User: I want to learn what makes a nanobody better against an ASCH domain-containing protein from bacteria. The target sequence is: MVAYNFKKQFVPLIEAGLKRQTIRAPRKRHTKPGEAIQLYTGMRTRACRKLVNPDPICISVEPLLMNDELGIKLDDRWLSQNALETLAVADGFSDWESCSRFFETVHGLPFQGVLIKWEPQEDNQ
The starting nanobody is: QVQLVESGGGLVQAGGSLRLSCAASGRNLSNYALGWFRQAPGKERESVAAISWKIDLTHYADSVKGRFTISRDNSKNTVYLQMNSLKPEDTAVYYCAAIRFPTPPSDPGYSYWGQGTQVTVSS

Predicted starting complex, target first:
Amino acid sequence: MVAYNFKKQFVPLIEAGLKRQTIRAPRKRHTKPGEAIQLYTGMRTRACRKLVNPDPICISVEPLLMNDELGIKLDDRWLSQNALETLAVADGFSDWESCSRFFETVHGLPFQGVLIKWEPQEDNQ
Amino acid sequence: QVQLVESGGGLVQAGGSLRLSCAASGRNLSNYALGWFRQAPGKERESVAAISWKIDLTHYADSVKGRFTISRDNSKNTVYLQMNSLKPEDTAVYYCAAIRFPTPPSDPGYSYWGQGTQVTVSS
């Protein structure tokens, strides 16, 4: 239903099942909890392929604010340093520094968006 | 730069257990995730279990949850897959993989793969 494209560098972690989330800029329609989502790499190219089959299910969509000095705010609370490092690894980065540098380069900081999480659907098809 | 050697595969009856090992040689693994994938004849390769080296972030395929356990020994650069309550559908070649996390912009990450070890579960 809703599809998300991923840069090649995150593909191995998605396929390993270790990256089960993405941070996205606001748009008119993101997925919602309970909805199946499609995960691709190379969308709109000849290299397009689906990364997870069957389609995983969205389990949460949370407002996210990212700031280079304060870290990440989810909903109404700022993450502790340990939670910040854990979230960065879950998102496919080696640490918070690498994560923040990526978002600064791609979107600029401060960054406001959403954190989308999913779970795979393997045995219930 | 990272070489992976799997061991511990073999033939086992349904209900039995095996422990796979994956020894990684080379660099410090702190920026890596390690995991097990499997491929049965005529099927696509699928993720079985994975673990991040720096933190205890794990994943298990639904088909193996409660039966398989991934663990690591940082002092030996080794990851293990304890496989209990084995079923014939677990028959596959099991591959160890090491996935280096990207560090943009200069390091897009990289994946290293072992040669695979056969696991055969007879009914």
Where does it sit?

Expert: In the model, CDR2 and CDR3 cover a mostly greasy patch. The binder's Ile55 and Leu57 lie against the target's Val89, with Ile55 also touching Thr86 and Leu57 touching Ala90. In CDR3, Ile99 and Phe101 meet the target's Leu13, while Pro102 rests on Gln9 and Phe10, and Pro104 on Phe93 and Phe102. Polar contacts sit among these: the Lys54 side chain hydrogen-bonds to the backbone of the target's Ser94. Numbers simply count along each chain. Everything said here about binding, structures included, is computed; none of it has been measured.

User: Take proline 104 to valine, in CDR3. What does that edit do?

Expert: It is a predicted loss, so the starting design stays the running best. Pro104 rests on the target's Phe93 and Phe102; Val104 gives up both and only grazes Gln9. Neighbouring Pro105 picks up Phe102 and a backbone hydrogen bond to Gln9, and His59 gains one to Arg20. With contacts both lost and gained, the model doesn't show clearly why the balance is negative.

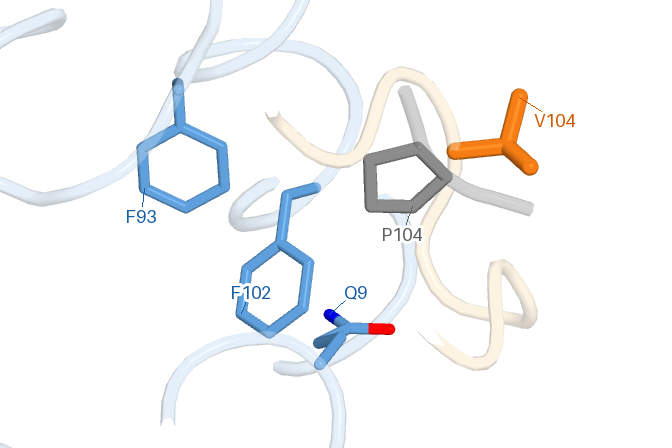
Proline 104 to valine, with the old side chain gray, the new one orange and the target's Gln9, Phe93 and Phe102 blue. In every panel, a dashed line is a polar contact in that particular model; the text goes by what most predictions agree on, which may be fewer bonds.

User: Next, serine 111 to asparagine, near the end of CDR3?

Expert: This candidate scores below the running best and is dropped. Ser111 hardly reaches the target's Pro12, whereas Asn111 rests on it, and His59 gains a hydrogen bond to Arg20. More contact doesn't help here, perhaps because a polar amide gains little from lying against a nonpolar proline ring.

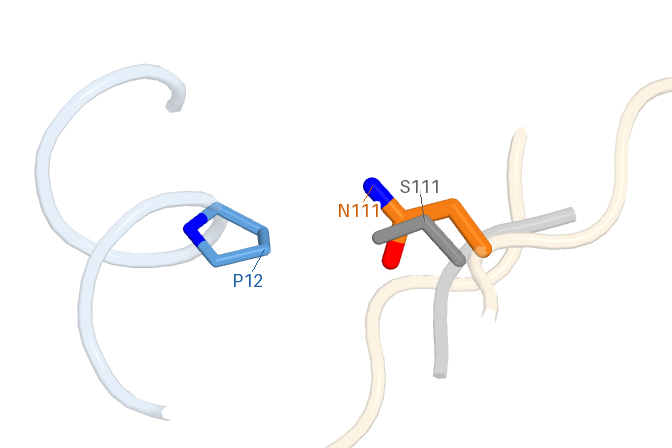
Serine 111 to asparagine, beside the target's Pro12.

User: And serine 111 to valine, at the same position?

Expert: That edit is expected to enhance affinity, and it becomes the running best. Val111 covers the target's Pro12, which Ser111 only grazes. Asparagine covers Pro12 too, so contact alone isn't the difference; the likely reason is that valine's side chain is nonpolar, like the proline it meets.

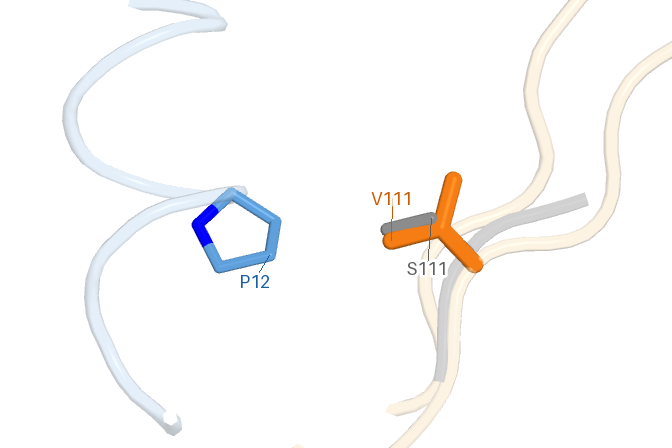
Serine 111 to valine, beside the target's Pro12.

User: With Val111 kept, consider four edits together: serine 52 to leucine, lysine 54 to arginine and leucine 57 to isoleucine in CDR2, plus threonine 103 to serine in CDR3.

Expert: A large predicted loss, so none of the four is carried forward. Leu52 settles on the target's Leu18 and Val89, and Arg54 adds a salt bridge to Glu85 while keeping the hydrogen bond to Ser94's backbone. Against that, Ile57 loses Leu18 and Ala90 and merely grazes Thr86, and Ser103 keeps only a slight touch on Ser98. The weakened contact at 57 may contribute, but the edits came together, so no single one can be blamed.

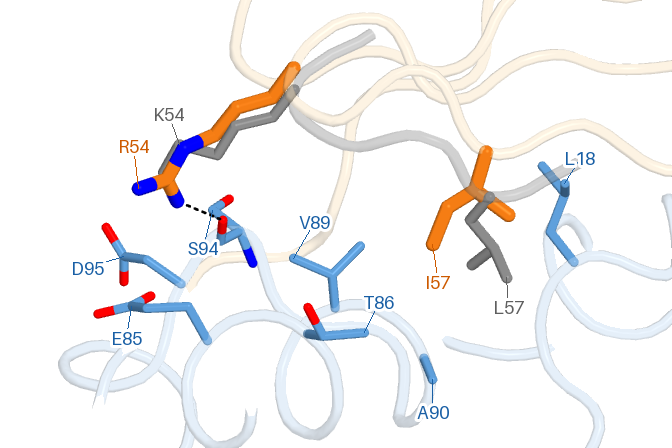
Lysine 54 to arginine and leucine 57 to isoleucine, near the target's Leu18, Glu85, Thr86, Val89, Ala90, Ser94 and Asp95.

User: Back at position 104, what about proline 104 to tryptophan?

Expert: No real change is predicted, and the running best stays as it is. Pro104 touches the target's Phe93 and Phe102 and makes a backbone hydrogen bond to Arg101; Trp104 lies on Arg101 instead. Pro105 gains Phe102 and a backbone hydrogen bond to Gln9, and Asn31 gains Ser94, but Lys54 loses its hydrogen bond to Ser94's backbone. These exchanges may roughly cancel.

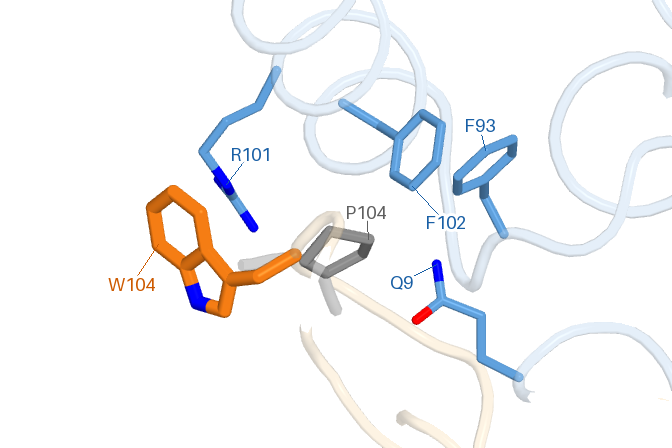
Proline 104 to tryptophan, near the target's Gln9, Phe93, Arg101 and Phe102.

User: Now isoleucine 55 to glycine, in the middle of CDR2?

Expert: It scores far below the running best. Ile55 sits on the target's Thr86 and Val89; glycine has no side chain to replace it, and the model no longer settles on a reliable placement for the binder. Losing a greasy side chain from a greasy patch is the probable cause.

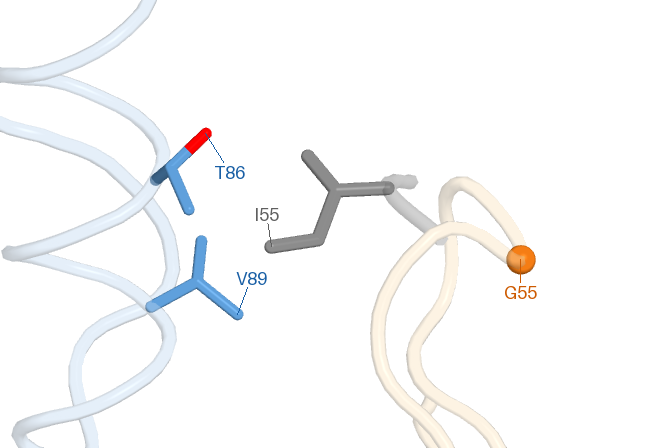
Isoleucine 55 to glycine, laid onto the earlier design's pose, near the target's Thr86 and Val89.

User: Threonine 103 to leucine, in CDR3?

Expert: Affinity is expected to fall, and the edit is not kept. Thr103 lightly touches the target's Ser94, Ser98 and Arg101; Leu103 touches only the two serines, just as lightly. A plausible reason is that a larger greasy side chain finds little to suit it among polar neighbours.

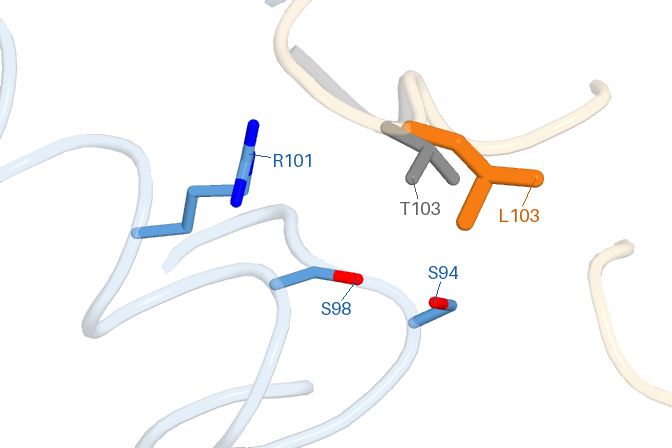
Threonine 103 to leucine, near the target's Ser94, Ser98 and Arg101.

User: And phenylalanine 101 to leucine, also in CDR3?

Expert: A predicted gain, so Leu101 joins Val111 in the running best. Phe101 spans the target's Leu13, Val89, Gly92, Phe93 and Ser94, while Leu101 keeps Leu13, Phe93 and Ser94. Around it, Lys54 reaches Val89, and Pro102 gains Gly92 and a backbone hydrogen bond with Ser94, though Ser47 loses one to Ala16's backbone. The smaller side chain may let its neighbours sit closer.

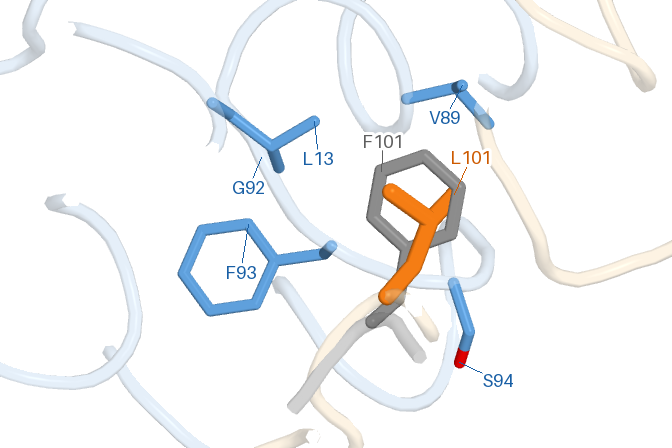
Phenylalanine 101 to leucine, near the target's Leu13, Val89, Gly92, Phe93 and Ser94.

User: Isoleucine 55 to methionine keeps that position greasy. How does it do?

Expert: It is a large predicted loss. Met55 still rests on the target's Thr86 and Val89 but gives up Ala90. Lys54 gains a salt bridge to Asp95, yet Pro102 loses both Gly92 and its backbone hydrogen bond with Ser94. Greasiness alone seems insufficient here; the longer, unbranched side chain may simply fit less well than isoleucine.

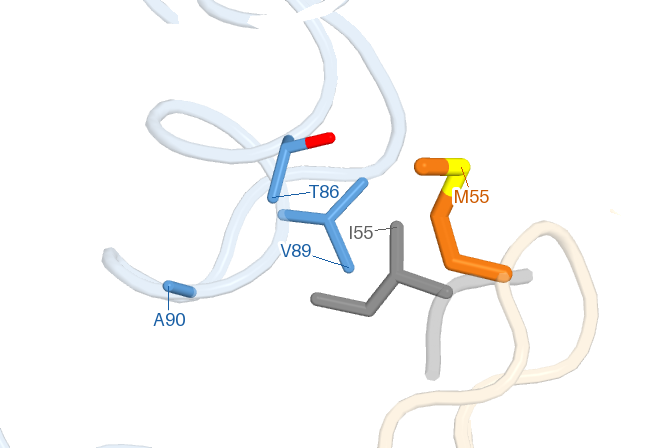
Isoleucine 55 to methionine, near the target's Thr86, Val89 and Ala90.

User: Serine 52 to methionine, in CDR2?

Expert: This one scores above the running best and replaces it, alongside Val111 and Leu101. Ser52 only brushes the target's Leu18 and Val89; Met52 covers both and reaches Leu13, while Lys54 lets go of Val89. The natural reading is that a long nonpolar side chain uses a greasy surface that serine leaves largely untouched.

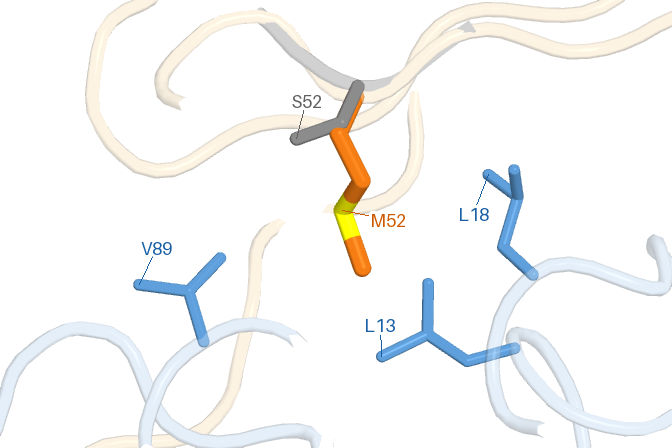
Serine 52 to methionine, near the target's Leu13, Leu18 and Val89.

User: With Met52 in place, what if leucine 101 goes back to phenylalanine?

Expert: A large predicted loss; Leu101 stays. Phe101 regains the target's Val89 and Gly92, but Met52 loses Leu13, and Pro102 loses Gly92 and its backbone hydrogen bond with Ser94. The bulkier ring probably wins its own contacts at its neighbours' expense.

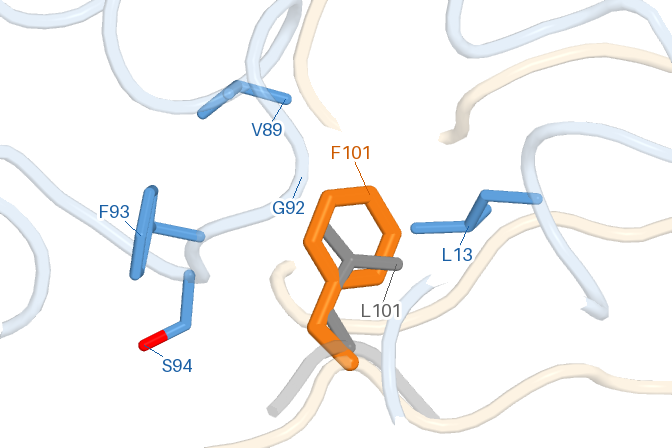
Leucine 101 to phenylalanine, near the target's Leu13, Val89, Gly92, Phe93 and Ser94.

User: And leucine 101 to glutamate, a charged side chain?

Expert: It comes out about level with the running best, so it isn't adopted. Glu101 leaves the target's Leu13 and Phe93 and hydrogen-bonds to Ser94 and Ser98. The binder's pose shifts: Pro102 takes up Leu13 and Phe93, and Lys54 trades its hydrogen bond to Ser94's backbone for a salt bridge to Asp95. New polar contacts may offset the lost greasy ones.

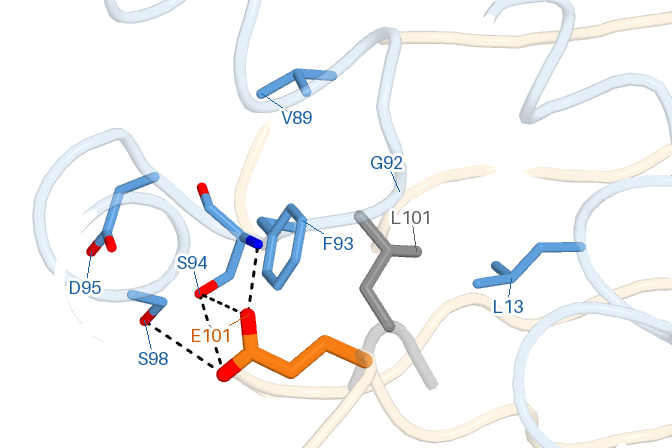
Leucine 101 to glutamate, near the target's Leu13, Val89, Gly92, Phe93, Ser94, Asp95 and Ser98.

User: Histidine 59 to isoleucine, at the far end of CDR2?

Expert: It scores far below the running best. His59 rests on the target's Gly17; Ile59 touches Gly17, Leu18 and Arg20, so its own contacts don't explain the drop. Elsewhere, Met52 loses Leu13, Ile55 loses Ala90 and Leu57 loses Leu18, which may be where the cost lies.

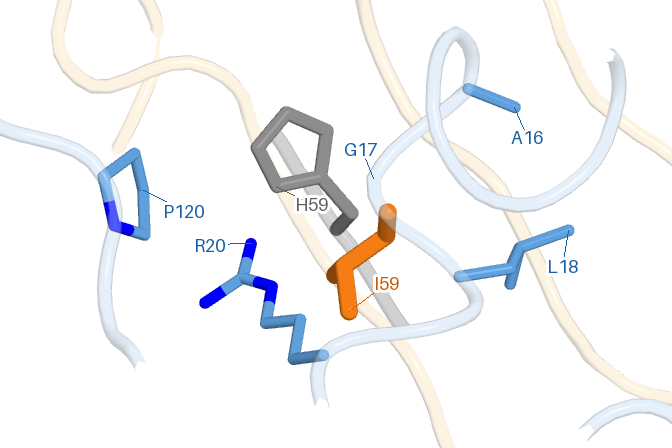
Histidine 59 to isoleucine, near the target's Ala16, Gly17, Leu18, Arg20 and Pro120.

User: Leucine 101 to tyrosine, then?

Expert: Affinity is expected to drop sharply, and Leu101 remains. Tyr101 spreads over the target's Leu13, Val89, Gly92, Phe93 and Ser94, but Met52 loses Leu13, Ile55 loses Ala90 and Asn31 loses Ser94. As with phenylalanine, a large aromatic ring appears to crowd out its neighbours' contacts.

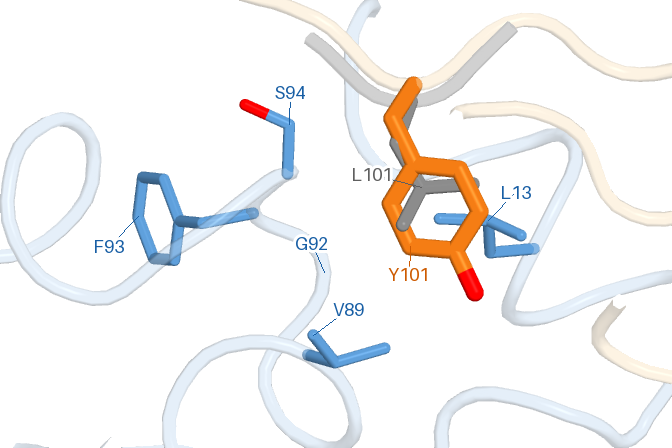
Leucine 101 to tyrosine, near the target's Leu13, Val89, Gly92, Phe93 and Ser94.

User: Four CDR3 edits together: arginine 100 to lysine, proline 102 to valine, threonine 103 to serine and proline 104 to serine?

Expert: A predicted gain, and all four are carried forward. Residue 100 has no steady target contact before or after. Val102 keeps the target's Gln9 and Phe10, adds Phe93, and makes backbone hydrogen bonds with Gly92 and Ser94. Ser103 loses a hydrogen bond to Ser94, and Ser104 swaps Phe93 and Phe102 for a backbone hydrogen bond to Gln9, while Pro105 takes up Phe102. The additions around 102 may help, but the gain belongs to the group.

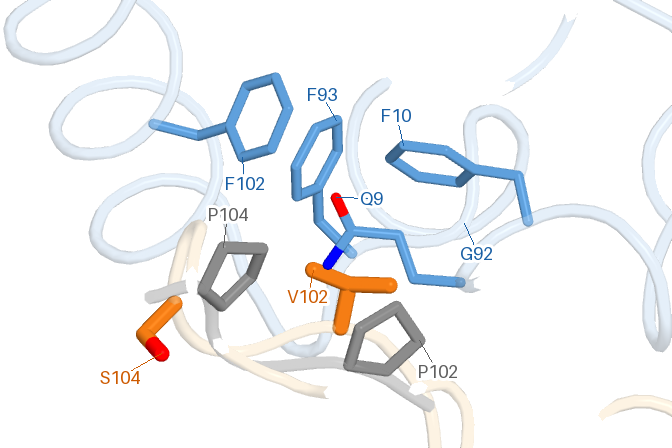
Proline 102 to valine and proline 104 to serine, near the target's Gln9, Phe10, Gly92, Phe93 and Phe102.

User: So which design is the overall best?

Expert: The one just reached, which carries Met52, Lys100, Leu101, Val102, Ser103, Ser104 and Val111, and is predicted to be far better than the start: QVQLVESGGGLVQAGGSLRLSCAASGRNLSNYALGWFRQAPGKERESVAAIMWKIDLTHYADSVKGRFTISRDNSKNTVYLQMNSLKPEDTAVYYCAAIKLVSSPSDPGYVYWGQGTQVTVSS

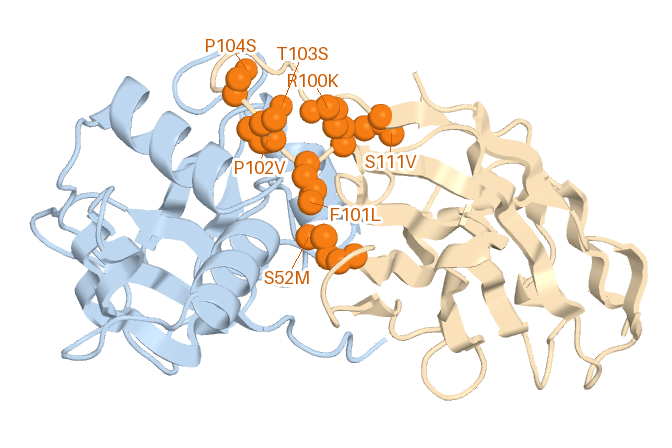
The whole complex, with the target pale blue, the binder pale orange and the side chains that differ from the start as orange spheres.

User: What does this target want from a binder?

Expert: The predictions favor nonpolar side chains fitted to the greasy patch, with size mattering as much as greasiness. In CDR2, keep isoleucine at 55, over the target's Thr86, Val89 and Ala90; both glycine and methionine cost heavily. Methionine suits 52, over Leu18 and Val89, while leucine there was tried only within a losing group. Keep His59 rather than isoleucine, and Lys54, whose side chain hydrogen-bonds to Ser94's backbone.

In CDR3, a mid-sized leucine at 101 serves Leu13 and Phe93 better than phenylalanine or tyrosine, and glutamate merely matches it. At 111, facing Pro12, valine is favored over serine and asparagine. Leucine at 103 is best avoided. At 104, valine loses, tryptophan changes little, and serine is favored only alongside its three companion edits, so valine at 102 and serine at 103 and 104 are best treated as a set. Above all, check the neighbours: a side chain that touches more of the target can still be predicted to bind worse if it costs them their contacts.